Biochemist: The target is a peptidase C39-like domain-containing protein from Ramlibacter ginsenosidimutans.

Target sequence: MFQAQHASSWCWAASIAMILRRYGLDVPQDEVVRTAFGLAANERASMQAVAALLNRGWNDAQGRAVVISSRPLPPWRRSFGLAAPEVLDELAQGRPLLLAAQQHAMVLIQVIYERRVDGEPLTVAGVRMVQALVLDPGSREWPRSLEPAERRPEFVARIEVEARPARSPAVQAPGAQLAVSR

Starting minibinder: MVLRGSVIAAPAKSPDDGREFILESYRELPDGRVEIVVRRDGRRVREVISAEELDELQRRVRRRLL

Backbone model:
Amino acid sequence: MFQAQHASSWCWAASIAMILRRYGLDVPQDEVVRTAFGLAANERASMQAVAALLNRGWNDAQGRAVVISSRPLPPWRRSFGLAAPEVLDELAQGRPLLLAAQQHAMVLIQVIYERRVDGEPLTVAGVRMVQALVLDPGSREWPRSLEPAERRPEFVARIEVEARPARSPAVQAPGAQLAVSR
Amino acid sequence: MVLRGSVIAAPAKSPDDGREFILESYRELPDGRVEIVVRRDGRRVREVISAEELDELQRRVRRRLL
Repeated sequence: MFQAQHASSWCWAASIAMILRRYGLDVPQDEVVRTAFGLAANERASMQAVAALLNRGWNDAQGRAVVISSRPLPPWRRSFGLAAPEVLDELAQGRPLLLAAQQHAMVLIQVIYERRVDGEPLTVAGVRMVQALVLDPGSREWPRSLEPAERRPEFVARIEVEARPARSPAVQAPGAQLAVSR
Repeated sequence: MVLRGSVIAAPAKSPDDGREFILESYRELPDGRVEIVVRRDGRRVREVISAEELDELQRRVRRRLL
């Protein structure tokens, strides 16, 4: 799954490529950049721009057409950090998340948390993040723990992938538009 | 008391480098046992094991995931 970034400004493209590979899609990070910019420029993209660009169609290296969308997770102003229920639920279902902290894109793959349980009957009195592990395309070590300064990410998002339907045989018929976008 | 848990997203697998066993999560229980979720041969399975079994499992899984 891990991919090092191929160019100094491509942490975002490498992170997207790693997530797409999790879903069995082989989209090289150079093609991620080319799709976003029209050419393989060594340029940064803001995480908001990257998220917006992820709501379009792509072709993988095997010629499969797919539609990618992204859904930002709710603002994490809560004291849970990355142990928020929304994050834990996605990871528990095998869905790595796109994460940006300090203007650097990475892939969140694991959260270790603690529940404080007390009372009679036992109830959860608190939850906190202990550690978050990422695939960092700019690091020689993987997975790595997020540093404390990275634990308030600018952006956390799920990338969703749908296979694009094959071209309909009724493309020329006026009625073929009946399954128009919803 | 303080009970630890972990959730881990399984990485996508290339053909032929497939793994028969992936630990996706664990959650310590108040009675000292551990609930785990594993993926084995494409199936997700929930089990309850001892803390000692979890320690051994984590050593094996980290070698295979990295």

Structural biologist: Every structure here is predicted, and every outcome is computed from those structures rather than measured.

Biochemist: What do A9D, A12Q and E24W do to the binder?

Structural biologist: Ala9, in the first strand, lies against the target's Leu91, Gly94, Arg95 and Pro96 and pairs backbones with Ile109. Ala12 has no stable partner, and second-strand Glu24 grazes the target's Ala92. The predicted effect is strongly negative, with no reliable pose. Burying aspartate in a largely nonpolar spot may be costly, though no mutation is isolated.

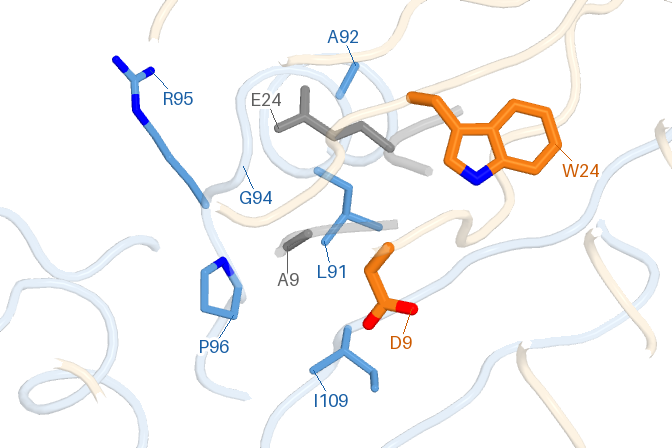
A9D and E24W overlaid on the earlier pose near target Leu91, Pro96 and Ile109, with old side chains gray, new ones orange and target residues blue. Throughout, dashed lines are the polar contacts of just the one model drawn; the text goes by what most predictions agree on, which may be fewer bonds.

Biochemist: And L3N, S6F and A10E, all in the first strand?

Structural biologist: Leu3 pairs backbones with the target's Arg115 and packs against it and Val117. Ser6 hydrogen-bonds to the target's Gln110; Ala10 makes no lasting contact. Predicted affinity is far lower, and the placement is uncertain. Losing leucine's packing or serine's hydroxyl could be responsible.

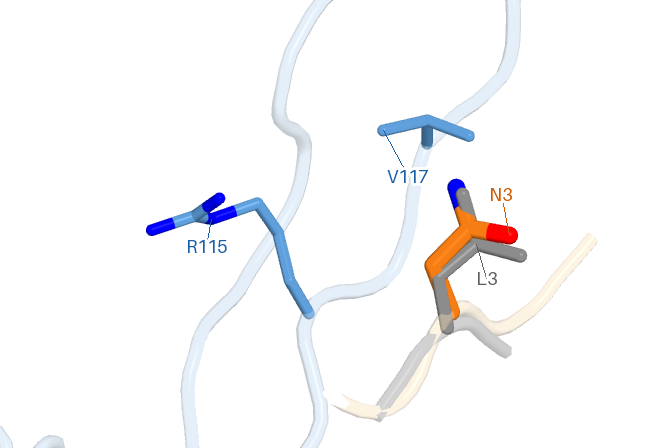
L3N beside target Arg115 and Val117.

Biochemist: How about A9K, E24N and R27K?

Structural biologist: Ala9 and Glu24 sit as before, while second-strand Arg27 rests on the target's Arg115 despite their shared charge. The calculation strongly disfavors this design and yields no trustworthy complex. Lysine may be too long and charged for alanine's niche, but the other mutations could contribute.

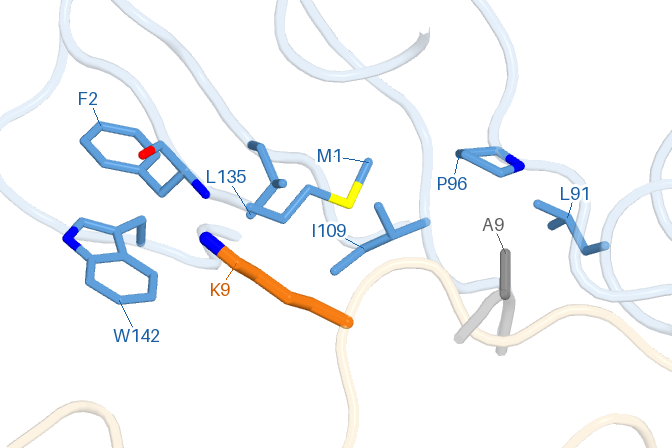
A9K overlaid on the earlier pose near target Leu91, Pro96 and Ile109.

Biochemist: What about P11G alone?

Structural biologist: Pro11, in the first strand, just brushes the target's Met1 and Arg22. Predicted affinity is lower. Glycine holds no contact, and the binder's Leu3 leaves the Arg115 side chain, although Ser6 and Glu24 gain contacts. Added flexibility may loosen the strand.

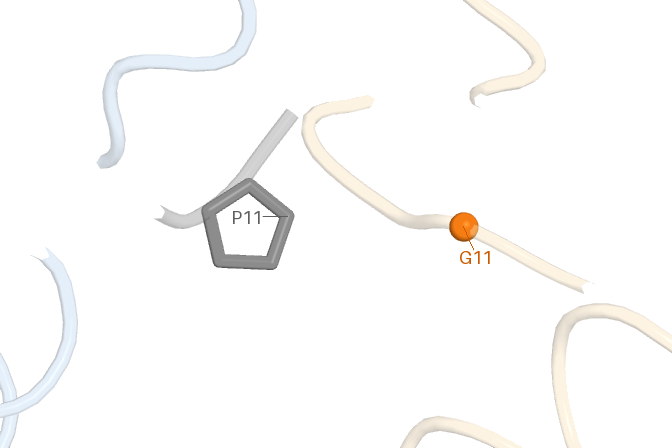
P11G, with the old binder overlaid on the new pose.

Biochemist: What happens with L3M, G5A and E24K?

Structural biologist: Leu3 covers the target's Arg115 and Val117, Gly5 pairs backbones with its Tyr113, and Glu24 skims its Ala92. This combination is heavily disfavored by the calculation. Without a dependable pose, I cannot separate the causes.

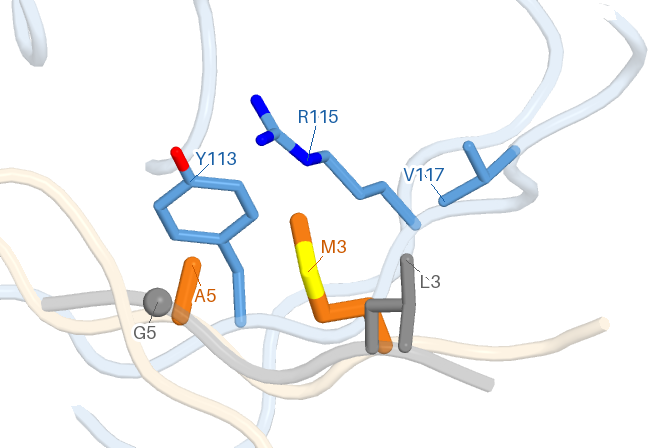
L3M and G5A near target Tyr113, Arg115 and Val117.

Biochemist: And E28Q, in the second strand?

Structural biologist: Glu28 hydrogen-bonds through its backbone to the target's Arg115. The predicted effect is sharply negative, leaving no convincing pose. Glutamine has the same backbone, so that contact doesn't explain it; perhaps the negative charge matters near the target's arginines.

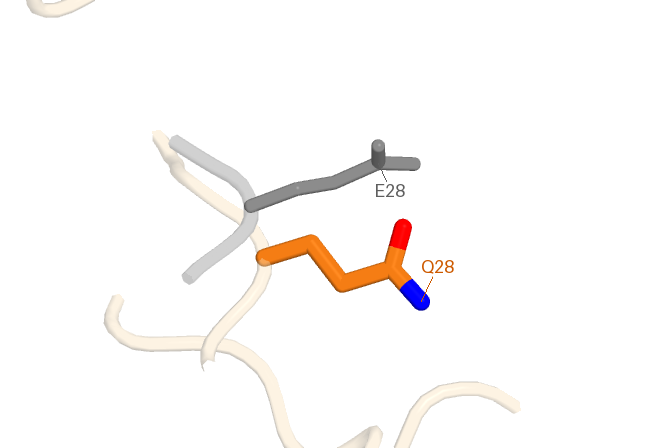
E28Q overlaid on the earlier pose.

Biochemist: What does E24L do?

Structural biologist: Glu24 has only its glancing contact with the target's Ala92. Predicted affinity is higher, and this becomes the working design. Leucine finds no consistent partner, so the contacts don't account for the gain.

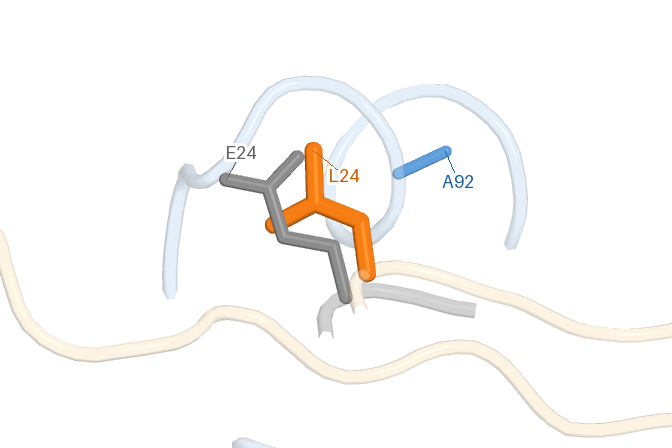
E24L beside target Ala92.

Biochemist: Next come P11R, I22E and L66Q.

Structural biologist: In the working design, Pro11 grazes the target's Arg22, second-strand Ile22 has no regular contact, and terminal Leu66 rests on the target's Pro143. The calculation favors the set, and it all carries forward. The binder's Glu22 forms a salt bridge with target Arg22, while Arg11 packs against that arginine and hydrogen-bonds to its backbone despite the like charge. Gln66 merely brushes the target's Trp142. Engaging Arg22 plausibly helps, though the credit cannot be divided.

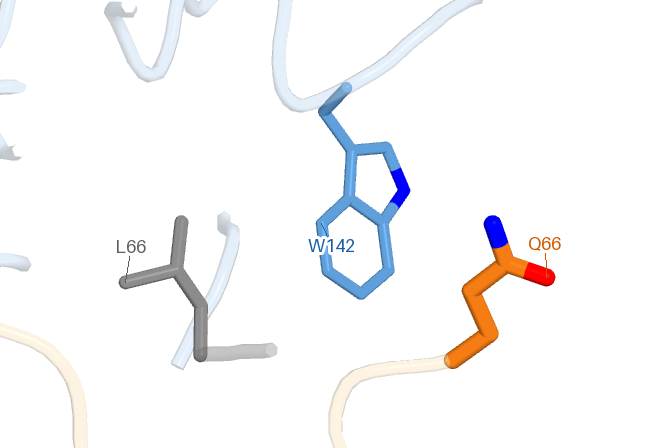
L66Q near target Trp142, with the old binder overlaid on the new pose.

Biochemist: What of A9V, V38I and L65Y?

Structural biologist: Ala9 occupies its niche by the target's Leu91 and Pro96, third-strand Val38 has no steady partner, and Leu65, in the helix, skims the target's Trp142. The predicted effect is positive, making this the working design. Val9 keeps the backbone pairing and trades packing on Leu91 for Ile109. Tyr65 lies against the target's Ile109, Trp142 and Pro143, while Ile38 stays uninvolved. Fuller coverage of this nonpolar patch probably contributes.

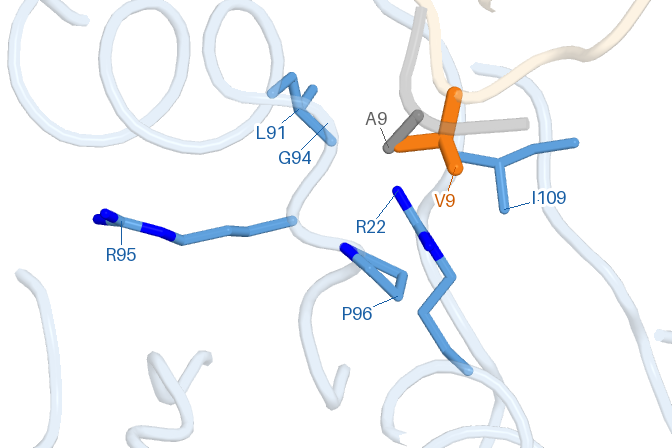
A9V among target Gly94, Arg95, Pro96 and Ile109.

Biochemist: How do V2W, R4H and R11Y fare?

Structural biologist: Val2 packs on the target's Glu114, Arg4 forms a salt bridge with it and touches Ile112, and Arg11 sits near target Arg22. Predicted affinity is much lower. Trp2 spreads over Glu114, Arg115, Arg116 and Arg128, and Tyr11 rests on Arg22. His4 hydrogen-bonds to Glu114, but the salt bridge and Ile112 packing disappear, as does Leu3's packing on Arg115. Those losses may outweigh the added aromatic surface.

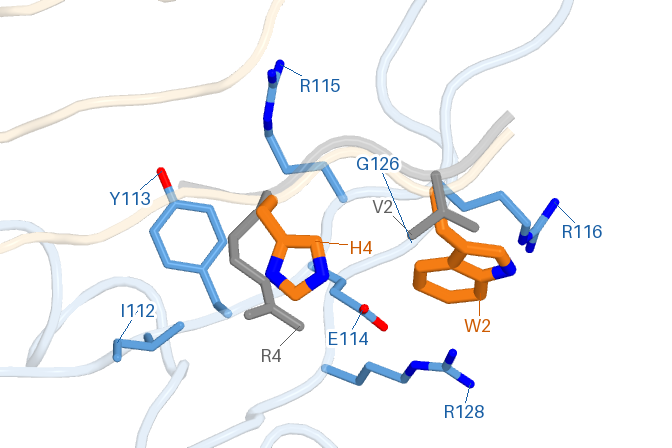
V2W and R4H near target Ile112, Glu114 and Arg116.

Biochemist: And M1K, G5P and I8L?

Structural biologist: The binder's Met1 and Gly5 pair backbones with the target's Val117 and Tyr113, and Ile8 leans on its Gln110. The design is strongly disfavored by the calculation, with no credible pose. Proline lacks the amide hydrogen used in strand pairing, making it my main suspect.

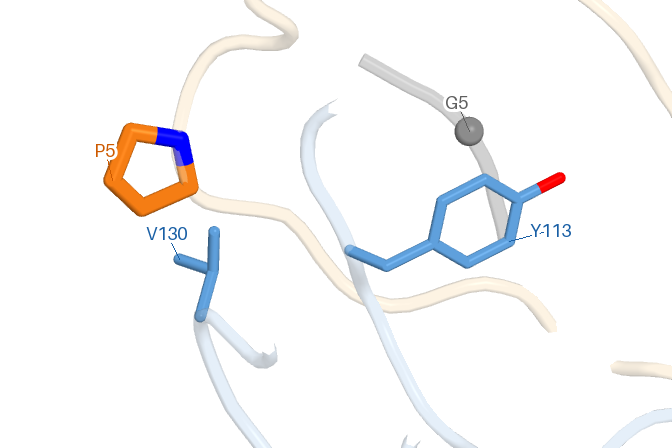
G5P overlaid on the earlier pose near target Tyr113 and Val130.

Biochemist: What about G5E, K13R and R62Y?

Structural biologist: Gly5 offers the target's Tyr113 only backbone; Lys13 and helical Arg62 have no persistent contacts. Predicted affinity is about unchanged, so the working design stays. Glu5 keeps the pairing and forms a salt bridge with target Arg115, Tyr62 reaches the target's Gln110 and Pro143, and Arg13 remains free. However, Arg115 loses its packing with the binder's Leu3 and Arg27 and its bond to Glu28, so gains and losses may cancel.

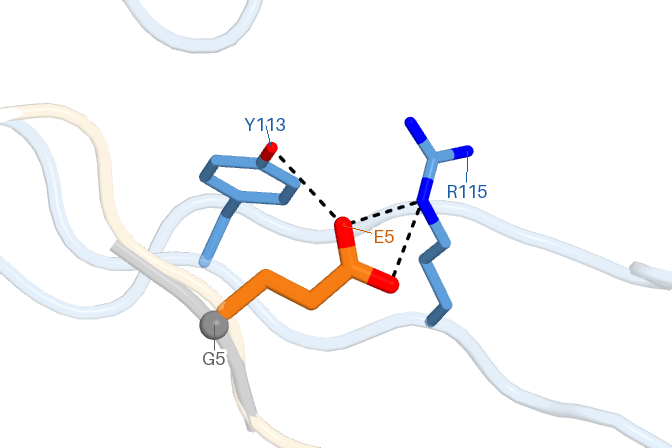
G5E beside target Tyr113 and Arg115.

Biochemist: What does V9P do alone?

Structural biologist: Val9 packs on the target's Gly94, Arg95, Pro96 and Ile109, pairing backbones with the last. The predicted effect is large and negative. Proline keeps only the Ile109 packing, and the binder's Tyr65 comes off Trp142. The missing amide hydrogen likely breaks the strand pairing here.

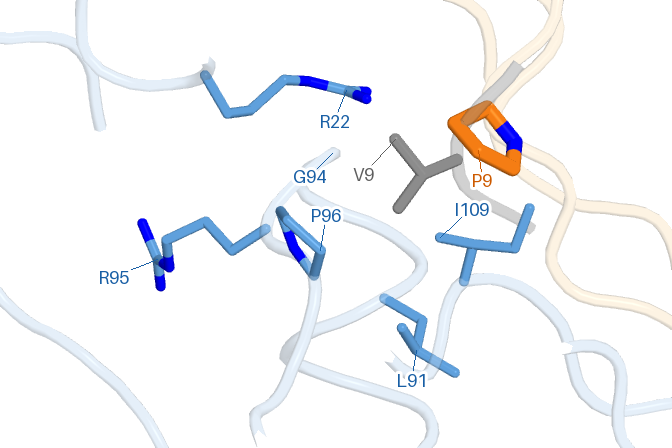
V9P near target Gly94, Pro96 and Ile109.

Biochemist: Then E22S, L24F and P30A?

Structural biologist: Glu22 has its salt bridge to target Arg22, Leu24 now grazes the target's Leu91 through Gly94, and Pro30, in a loop, rests on its Leu122. The calculation disfavors this design. Phe24 packs on Ala92, Gln93 and Gly94, but Ser22 and Ala30 lose their partners, and the binder's Arg39 no longer hydrogen-bonds to the Gln93 backbone. The ring apparently cannot compensate.

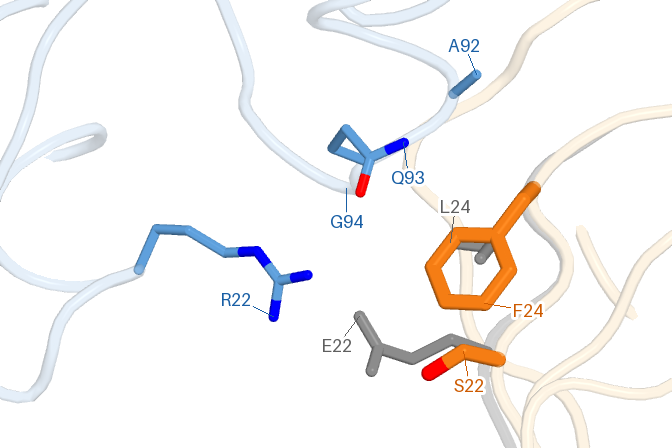
L24F and E22S near target Arg22, Ala92, Gln93 and Gly94.

Biochemist: How about V7W, V9Y and R44F?

Structural biologist: Val7 nestles against the target's Leu88, Leu91 and Ala92 and pairs backbones with Val111. Val9 sits by Pro96, and fourth-strand Arg44 hydrogen-bonds to the Ala92 backbone. Predicted affinity is far lower, and no pose is well defined. Large rings may overfill the valine sites, and phenylalanine cannot supply arginine's bond.

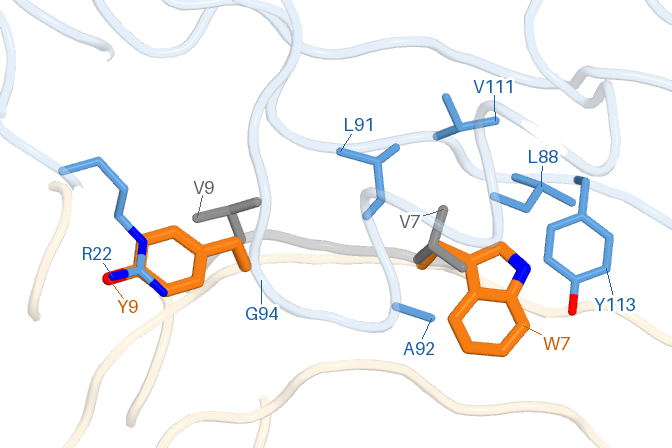
V7W and V9Y near target Leu88, Leu91, Ala92 and Val111.

Biochemist: And V2Y, L3H and G5Y?

Structural biologist: Val2 touches the target's Glu114, Leu3 its Arg115 and Val117, and Gly5 its Tyr113 backbone. Here the predicted effect is negative. Backbone pairing at positions 3 and 5 survives, Tyr2 adds Arg116, and Tyr5 lies on Tyr113 and Arg115. Yet neither His3 nor the binder's Arg27 packs on Arg115, and Ser6 loses its bond to target Val111. Tyr5 may be displacing useful contacts.

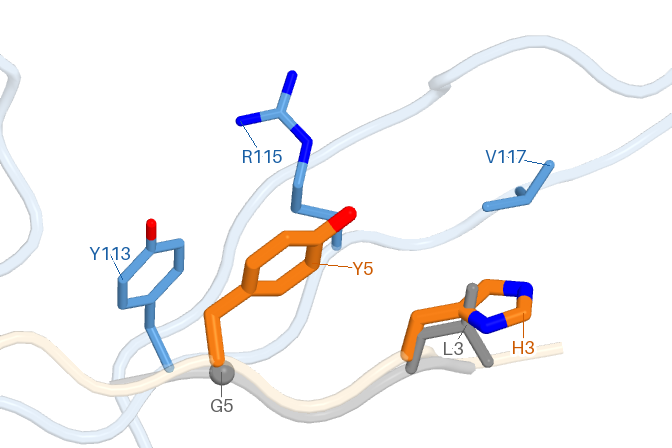
L3H and G5Y near target Tyr113, Arg115 and Val117.

Biochemist: What happens with L3E, E22F and R44P?

Structural biologist: Leu3 packs on the target's Arg115 and Val117, Glu22 pairs with its Arg22, and Arg44 bonds to its Ala92 backbone. The calculation weighs heavily against this design, giving no reliable placement. Each mutation removes the chemistry behind a contact, and proline may also distort the fourth strand.

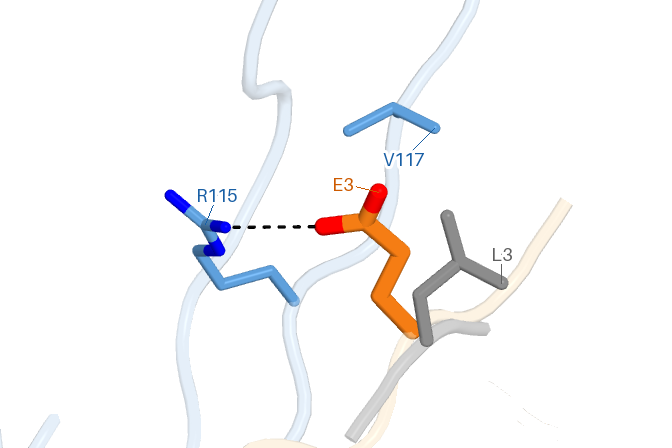
L3E beside target Arg115 and Val117.

Biochemist: And V2E, L3Y and V7M?

Structural biologist: Val2 rests on the target's Glu114, Leu3 on its Arg115 and Val117, and Val7 on its Leu88, Leu91 and Ala92. Predicted affinity is much lower, with the pose unresolved. Glu2 could repel Glu114, or the larger side chains could fit poorly.

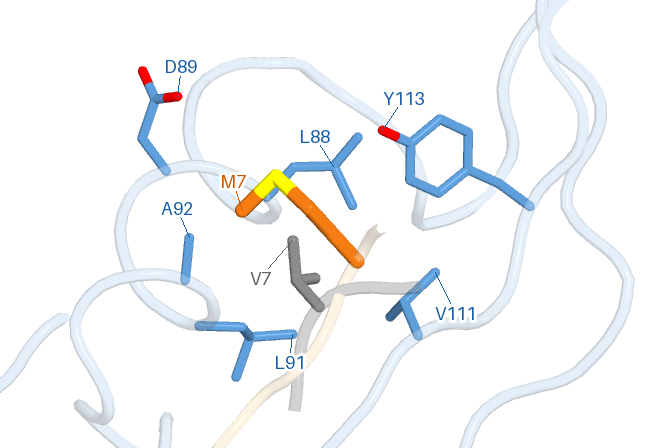
V7M among target Leu88, Leu91, Ala92 and Val111.

Biochemist: Which design is best overall?

Structural biologist: The one carrying A9V, P11R, I22E, E24L, V38I, L65Y and L66Q. Its modelled interface is confident, and it is predicted to bind far better than the start.

Final sequence: MVLRGSVIVARAKSPDDGREFELLSYRELPDGRVEIVIRRDGRRVREVISAEELDELQRRVRRRYQ

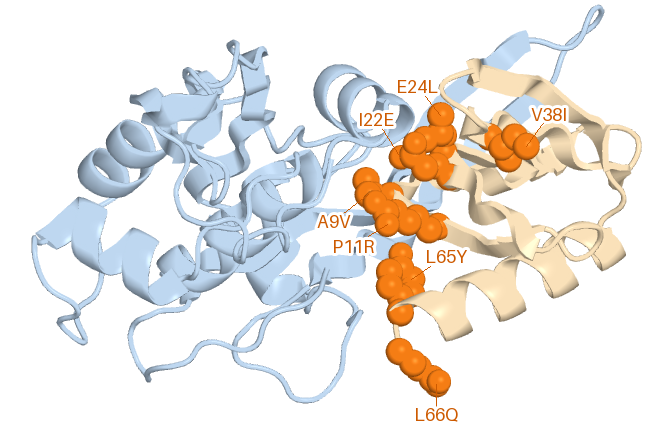
The final complex, with the target pale blue, the binder pale orange and side chains that differ from the start as orange spheres.

Biochemist: So what does this target want?

Structural biologist: The predictions favor a binder strand paired along the target's Ile109 to Val117 through positions 1, 3, 5, 7 and 9. They favor leucine at 3, compact nonpolar side chains at 7 and 9, serine at 6 by Gln110, arginine at 4 opposite Glu114, and glutamate at 22 opposite Arg22. Tyrosine at 65 suits the patch of Ile109, Trp142 and Pro143. Much of this is inferred from combined mutations; single ones support leucine over glutamate at 24 and keeping glutamate at 28.

The predictions disfavor proline in the paired strand, most clearly at 9, and glycine at 11. Charged or bulky residues at 9, bulky ones at 7, and additions that displace existing contacts with the target's Arg115 also look risky.